# Fitting an antibody to a charged and aromatic site on ribonucleotide reductase

A protein surface that mixes charged groups with aromatic rings poses a double problem: a binder must cover the rings while compensating any charge it pulls out of water. Such is this largely helical site on the alpha subunit of Haemophilus influenzae ribonucleotide-diphosphate reductase. Structures and outcomes alike are computed here, with each effect judged from a predicted interface and nothing measured in a laboratory.

Target sequence: MNKSLMVTKRDGTQEQINLDKIHRVITWAAEGLDNVSVSQVELRSHIQFYEGIRTSDIHETIIKAAADLISKDSPDYQYLAARLAIFHLRKKAYGHFDPLVYTITSKN

Starting antibody Fv: VH: EVQLVESGGGLVQPGGSLRLSCAASGFTLSRYSMTWVRQAPGKGLEWVSVIYRDGDTYYADSVKGRFTISRHNSKNTLFLQMNSLRAEDTAVYYCARSTFFFGTDVWGQGTTVTVSS VL: DIQMTQSPSSLSASVGDRVTITCRASQSVDIELNWYQQKPGKAPKLLIFAIDQLSTGAPSRFSGSGSGTDFTLTISSLQPEDFATYYCQQYHDDKNYTFGQGTKLEIK

Predicted starting complex, target first:
């Protein structure tokens, strides 16, 4: 289904938001983690996509939502948040990956 | 120890069916995306199908409508139901654990499917 | 479909050589590019993920580079155990994880 929201890319161009890809990225970041819910990250993020929202704001909102869910009962949200953060950071800075940053995100 | 073990390969006539199994041990299969990848004799790797952690499934165009990926979580086992088999489906079939950020990090040793008259 | 084209199809090299293998995508795959090694009669082995991240257990002589559509796998000093076939794979399309056709590396 085509989505009605437009996002502003870092270069200033506009692109139609791909909510399915966002869901897939969160699902993918949850690989192997215990007691994490993709739906709760999406709900908690208060993803309030609005016309003209910047792509980086979407990523930062999702990262914050995952981090806000960290608890004693669901500590693996720390890894989910870290994986989402490194994904965003690598897309932003492409080609320059600090192994120490990667190590922080790995549950292994 | 993390392992994947495929089974169910064999010789089958064109138009026939086979069901491949992939038993996972050392990890919970349903917490990962799982894939099937095949390799025809003397050829390269060809992605076949994925089942995501959330249960969504996707297929290569060459098998869409004929193959079905599924899993049985209590048995920790992945399946590939292959129907309407063709000679070009002859291959070694690998199951693999796929993660979006980390690639396909665990592979089985493969099971051979031969489709021949 | 995103097509992945590797070059060369095969090459011969000597122990100690520096070897480069290239992979070109028909459209941008962002950072979502893996490299695999496969020896005859064996399952493939993940070597590099996300362009340049070395998989656990892969030798440090392997490195990846590139961006967008053009990617390179480099072996800094070829060892006898490195004679194998190498595959790139994109996972940018979350519904179709296509591989390159492979590059066979043979002893000279």
């Amino acid at each position: 289904m085509n989505k009605s929201l437009m996002v502003t890319k870092r270069d200033g161009t506009q692109e139609q938001i791909n909510l399915d890809k966002i869901h897939r990225v969160i699902t993918w970041a949850a690989e192997g983690l215990d007691n994490v819910s993709v739906s709760q990250v999406e709900l908690r993020s208060h993803i309030q996509f609005y016309e003209g929202i910047r792509t980086s704001d979407i990523h930062e909102t999702i990262i914050k939502a995952a981090a806000d869910l960290i608890s004693k009962d669901s500590p693996d949200y720390q890894y989910l948040a870290a994986r989402l953060a490194i994904f965003h950071l690598r897309k932003k800075a492409y080609g320059h990956f600090d192994p120490l940053v990667y190590t922080i995100t790995s549950k292994n | 120890e993390v392992q994947l073990v495929e089974s169910g390969g064999g010789l089958v006539q064109p138009g026939g069916s086979l069901r491949l199994s992939c038993a996972a041990s050392g990890f919970t299969l349903s917490r990962y995306s799982m894939t099937w990848v095949r390799q025809a004799p003397g050829k390269g790797l060809e992605w076949v199908s994925v089942i995501y952690r959330d249960g969504d499934t996707y297929y290569a165009d060459s098998v869409k409508g004929r193959f079905t990926i599924s899993r049985h979580n209590s048995k920790n086992t992945l399946f590939l139901q292959m129907n309407s088999l063709r000679a070009e489906d002859t291959a070694v079939y690998y199951c693999a654990r796929s993660t979006f950020f980390f690639g396909t990090d665990v592979w089985g040793q493969g099971t051979t499917v031969t489709v021949s008259s | 479909d995103i097509q992945m084209t590797q070059s060369p199809s095969s090459l011969s090299a000597s122990v100690g050589d520096r070897v480069t293998i290239t992979c070109r995508a028909s459209q941008s795959v962002d950072i979502e590019l893996n490299w695999y090694q496969q020896k005859p009669g064996k399952a493939p082995k993940l070597l590099i993920f996300a362009i340049d991240q070395l998989s656990t257990g892969a030798p440090s002589r392997f490195s990846g580079s590139g961006s967008g559509t053009d990617f390179t796998l480099t072996i800094s000093s070829l060892q006898p155990e490195d004679f194998a076939t190498y595959y790139c794979q994109q996972y940018h399309d979350d519904k179709n994880y296509t591989f390159g056709q492979g590059t066979k590396l043979e002893i000279k």

Binder residues are marked HC (heavy chain) or LC (light chain), and unmarked residues belong to the target. Numbering runs sequentially along each chain rather than following an antibody scheme.

## 1. HC R31K

Computed binding goes up with HC R31K, which becomes the running best. Like the arginine, this CDR-H1 lysine lies against Gly32, makes a backbone hydrogen bond to it and forms a salt bridge with Asp34. Elsewhere, LC Glu32 picks up a salt bridge to Lys21, but the unchanged local contacts do not explain the gain.

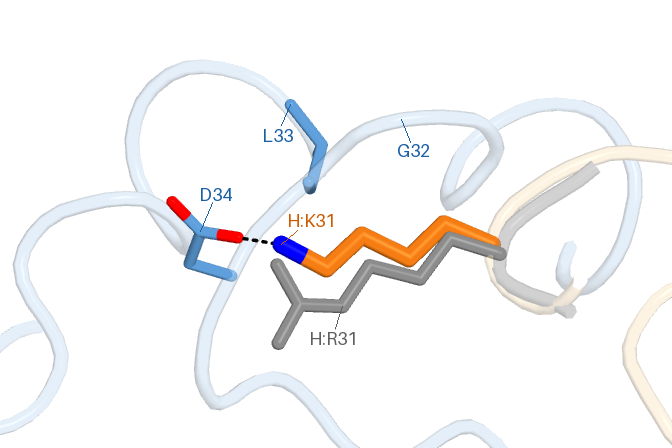
HC R31K beside Gly32, Leu33 and Asp34, with the old side chain gray, the new one orange and target residues blue. Throughout, dashed lines are the polar contacts of just the one model drawn; only those that persist from model to model count as bonds in the text.

## 2. LC Y91S

LC Y91S is predicted to bind worse. The CDR-L3 tyrosine rests against Trp28, whereas serine hardly reaches it. Nearby CDR-H3 contacts rearrange, but apparently cannot make up for the missing ring.

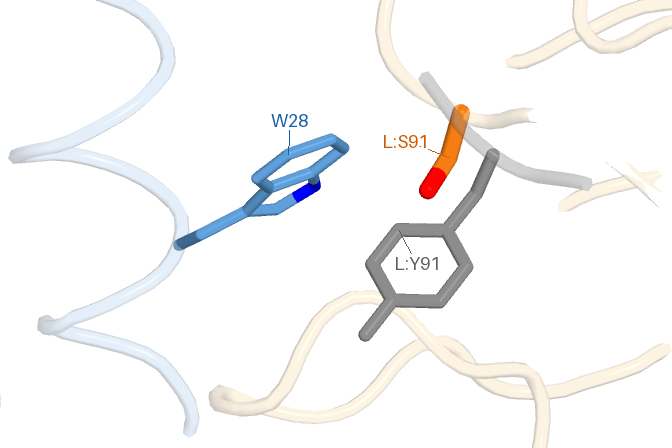
LC Y91S with Trp28.

## 3. HC S33A

The calculation disfavors HC S33A. In CDR-H1, the serine hydrogen-bonds to Glu31 through both side chain and backbone, while alanine only grazes it. Removing the hydroxyl probably leaves that carboxylate short of a partner.

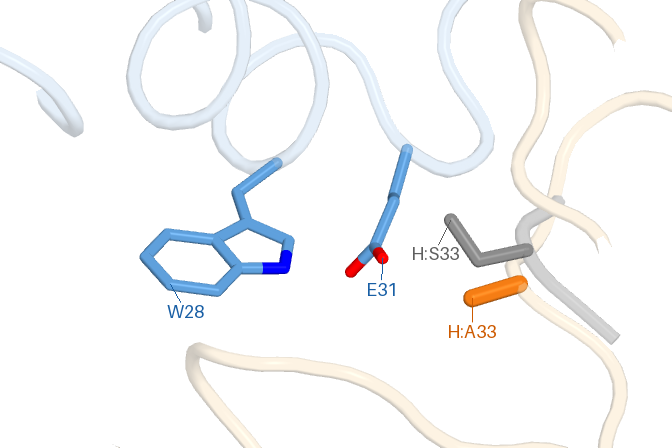
HC S33A near Trp28 and Glu31.

## 4. LC Y91W

LC Y91W is predicted to be tolerated, with no gain, so the tyrosine stays. Tryptophan keeps the Trp28 contact and extends to Phe87, while HC Phe101 loses Ala29. Taken with the serine result, this suggests that the position needs a ring, but that enlarging it adds little.

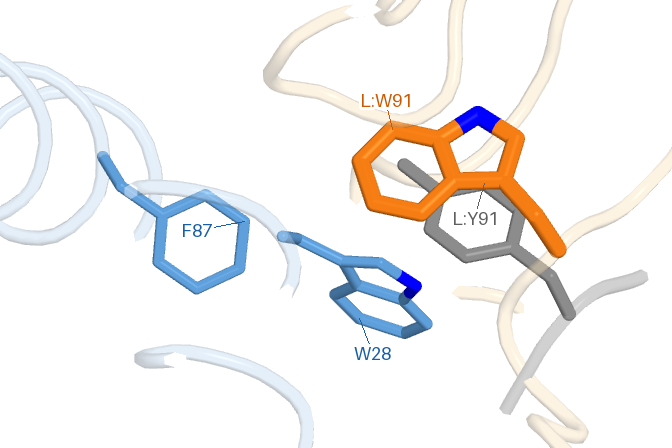
LC Y91W alongside Trp28 and Phe87.

## 5. HC K31I

Computed binding goes down sharply with HC K31I. The model cannot place this design reliably, so its contacts are unknown. Arginine and lysine both pair with Asp34, and a short, branched hydrocarbon cannot, which plausibly accounts for the drop.

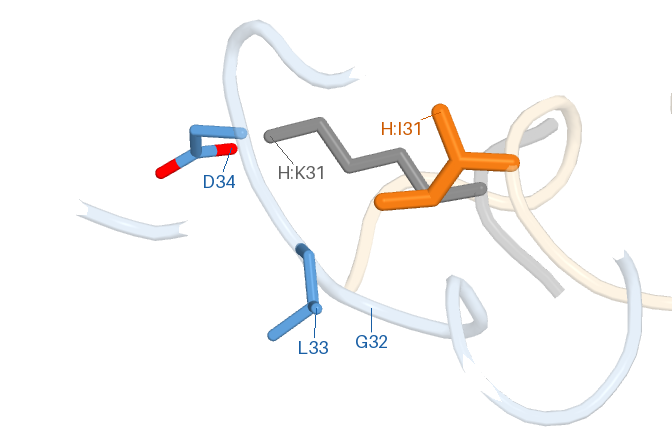
HC K31I overlaid on the earlier design's pose, with Gly32, Leu33 and Asp34.

## 6. LC D94Y

LC D94Y leaves computed binding about level and is not kept. The CDR-L3 aspartate touches Arg24 and Trp28 and forms a salt bridge with Arg24. Tyrosine gives up that bridge but spreads onto Asp20 and Lys21, while HC Tyr58 loses its hydrogen bond to Arg24. Broader contact may offset the polar losses.

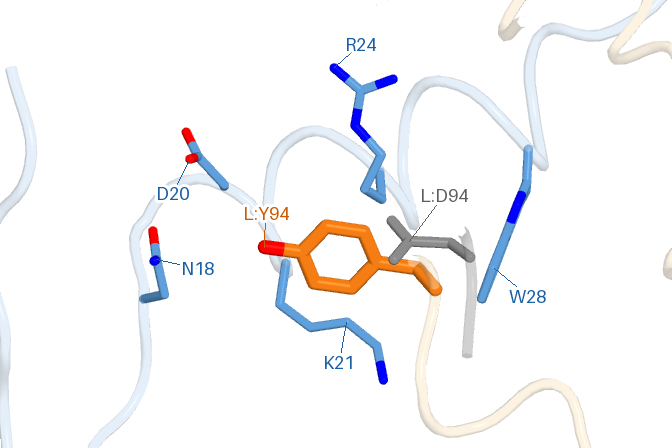
LC D94Y among Asp20, Lys21, Arg24 and Trp28.

## 7. LC D94N

LC D94N is predicted to be damaging. Asparagine still touches Arg24 and Trp28, but its neutral amide cannot form the salt bridge. Because the shape scarcely changes, charge is the likely cause, and asparagine lacks tyrosine's compensating surface.

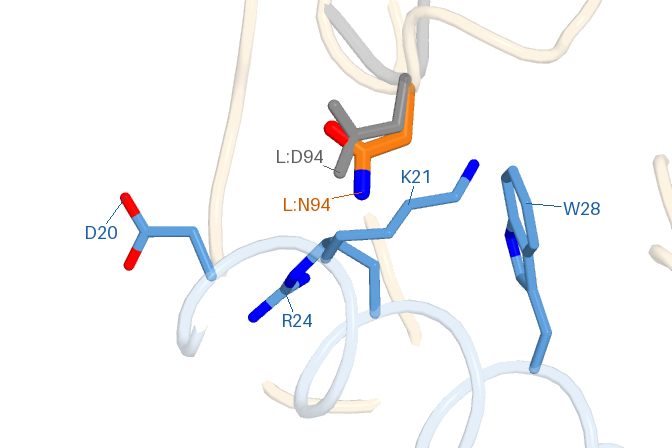
LC D94N next to Arg24 and Trp28.

## 8. HC Y52E

HC Y52E is strongly disfavored by the calculation. The CDR-H2 tyrosine lies against Arg24 and Trp28, and the glutamate design yields no dependable complex. An acid might seem a good match for Arg24, but HC Asp54, HC Asp56 and LC Asp94 already serve it, and the lost ring may matter more.

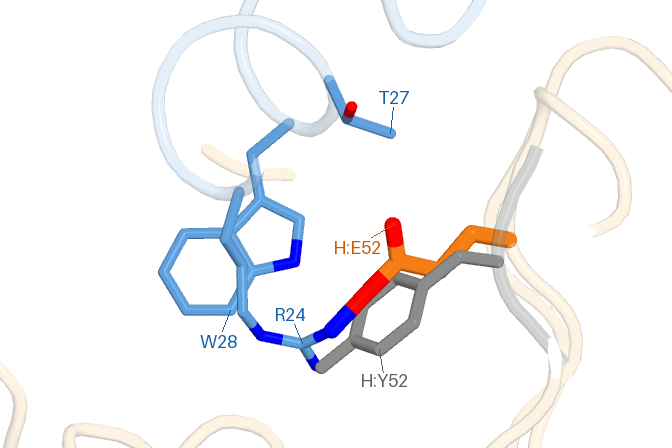
HC Y52E with Arg24, Thr27 and Trp28.

## 9. LC Q53E

Computed binding goes down with LC Q53E. The CDR-L2 glutamine contacts Arg90 and Phe97, whereas glutamate forms a salt bridge with Arg90 and lets go of Phe97. The new ion pair may not repay that loss and the cost of stripping water from a charge.

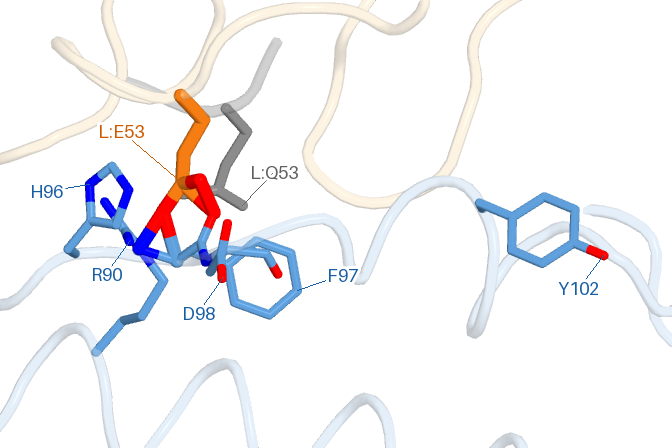
LC Q53E near Arg90, Phe97 and Tyr102.

## 10. HC Y52K

HC Y52K is predicted to bind far worse. Again the tyrosine's contacts with Arg24 and Trp28 give way to a complex too uncertain to interpret. Since both charge signs fare badly, the simplest inference is that this spot needs the flat, neutral ring.

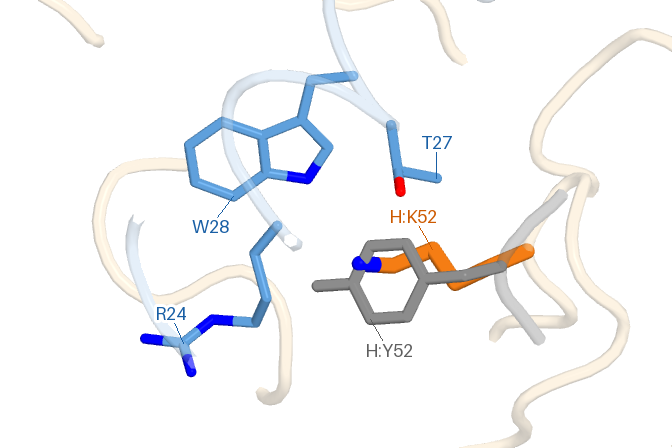
HC Y52K with Arg24, Thr27 and Trp28.

## 11. LC I31W

The calculation favors LC I31W, which joins HC R31K in the running best. The CDR-L1 isoleucine touches Arg90 and Lys91, while tryptophan lies against Phe87, Arg90 and Tyr94. Its broad indole probably suits this patch of rings and long side chains, outweighing losses that include the salt bridge from LC Glu32 to Lys21.

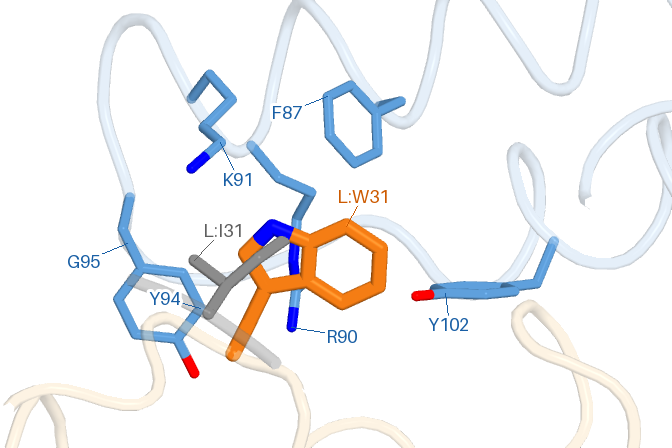
LC I31W among Phe87, Arg90, Lys91 and Tyr94.

## 12. HC D56P

HC D56P is predicted to be severely damaging. The CDR-H2 aspartate forms a salt bridge with Arg24, which proline scarcely contacts. HC Phe100 and HC Phe101 also come away from Trp28. Proline both removes a charge and restricts the backbone, and this design cannot separate the two effects.

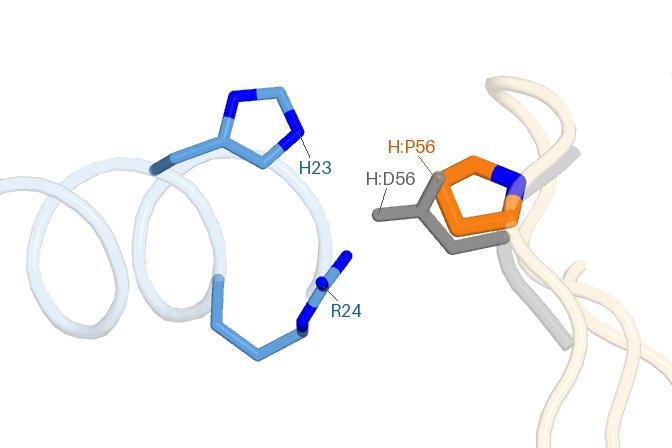
HC D56P near His23 and Arg24.

## 13. HC S98R

Computed binding goes down steeply with HC S98R. Neither serine nor arginine makes much contact with Glu31 from this CDR-H3 position, and no salt bridge appears. HC Phe100 and HC Phe101 lose Trp28, and the former loses its backbone hydrogen bond to Glu31, suggesting that the bulky arginine displaces the loop.

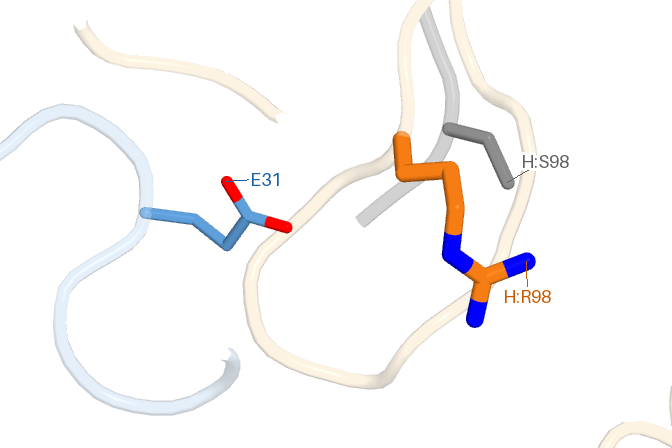
HC S98R with Glu31.

## 14. LC A50Y

LC A50Y is predicted to bind worse. The CDR-L2 alanine only brushes Arg90 and Tyr102, while tyrosine settles against Arg90 and Phe97. However, HC Phe101 loses Trp28, Ala29 and Phe87, so the local gain seems to come at the expense of the aromatic core.

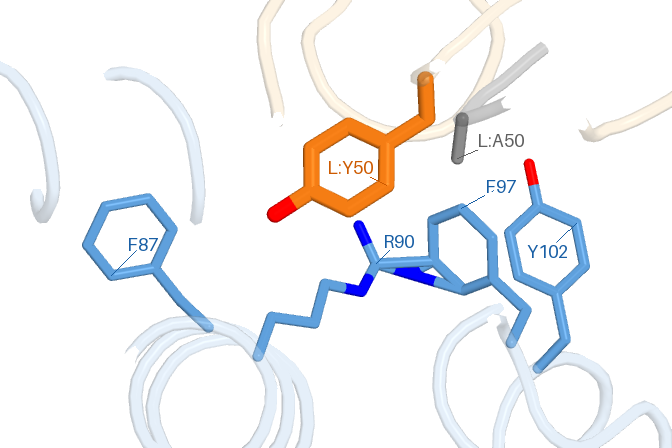
LC A50Y among Phe87, Arg90, Phe97 and Tyr102.

## 15. LC F49L

The calculation disfavors LC F49L. At this framework position, leucine still contacts Tyr102, as phenylalanine does. Farther away, HC Phe101 loses Trp28 and HC Phe100 loses its hydrogen bond to Glu31. The ring may help position CDR-H3, although the local contact does not show how.

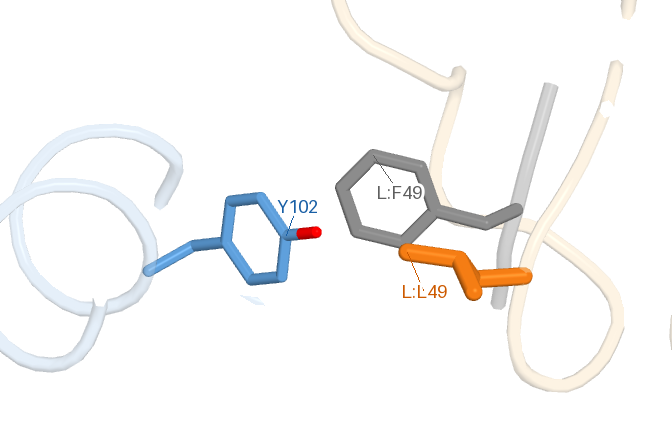
LC F49L beside Tyr102.

## 16. LC A50E

LC A50E is predicted to be damaging. Glutamate turns alanine's marginal contact with Arg90 into a salt bridge, yet HC Phe100 loses its backbone hydrogen bond to Glu31. Both larger residues tried here disturb CDR-H3 contacts, which suggests that the position should stay small.

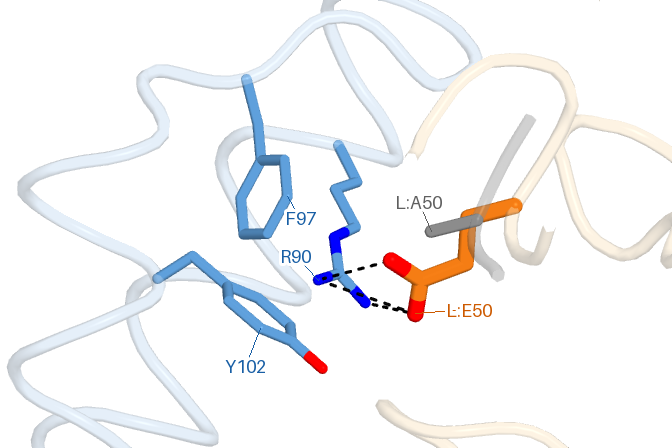
LC A50E near Arg90, Phe97 and Tyr102.

## 17. HC F100Y

HC F100Y is predicted to be advantageous and enters the running best. The CDR-H3 tyrosine preserves phenylalanine's contacts with Trp28 and Phe87 and its backbone hydrogen bond to Glu31. Meanwhile, LC Trp31 trades Tyr94 for Gly95. The added hydroxyl has no evident partner on the target, so the contacts leave this gain unexplained.

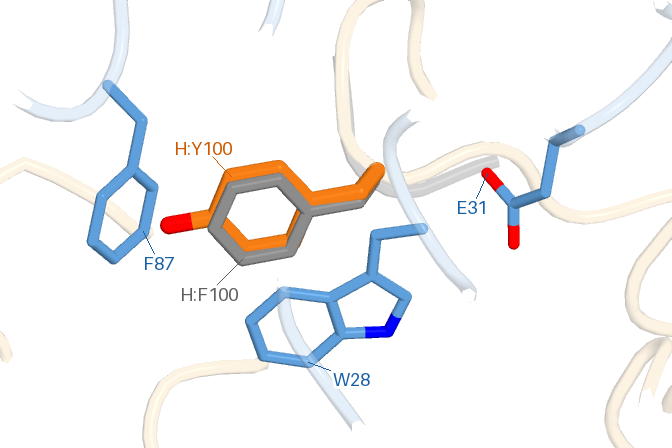
HC F100Y with Trp28, Glu31 and Phe87.

## What the predictions favor

The best design overall carries HC R31K + HC F100Y + LC I31W. It has a confidently modelled interface and is predicted to bind far better than the starting antibody.

Final sequence: VH: EVQLVESGGGLVQPGGSLRLSCAASGFTLSKYSMTWVRQAPGKGLEWVSVIYRDGDTYYADSVKGRFTISRHNSKNTLFLQMNSLRAEDTAVYYCARSTYFFGTDVWGQGTTVTVSS VL: DIQMTQSPSSLSASVGDRVTITCRASQSVDWELNWYQQKPGKAPKLLIFAIDQLSTGAPSRFSGSGSGTDFTLTISSLQPEDFATYYCQQYHDDKNYTFGQGTKLEIK

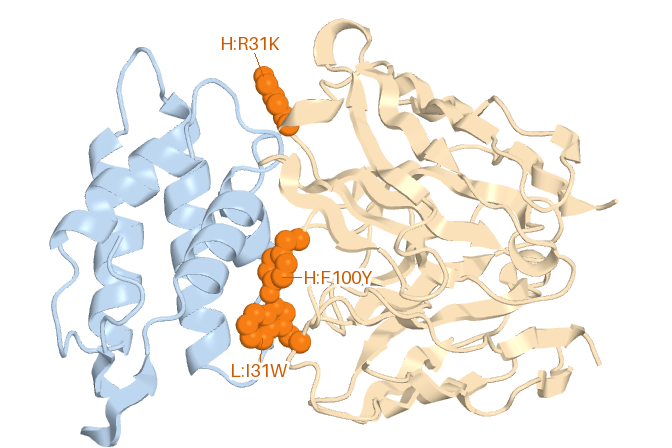
The whole final complex, with the target pale blue, the binder pale orange and side chains that differ from the start as orange spheres.

The predictions favor an aromatic cover for Trp28 and Phe87, centered on HC Tyr100 and HC Phe101, with rings at HC 52 and LC 91 also meeting Trp28. Tryptophan at LC 31 extends that cover to Arg90 and Lys91, and framework LC Phe49 meets Tyr102.

Around this core, the calculation favors specific polar partners: a positive side chain at HC 31 for Asp34, preferably lysine, and a hydroxyl at HC 33 for Glu31. Arg24 is held by aspartates at HC 54, HC 56 and LC 94, although tyrosine is tolerated at LC 94.

The changes to avoid, according to the model, are a charge in place of HC Tyr52, proline at HC 56, bulk at HC 98 or LC 50, and glutamate at LC 50 or LC 53, even though it pairs with Arg90. Above all, the predictions favor adding contact only where CDR-H3 can keep its hold on Trp28, Glu31 and Phe87.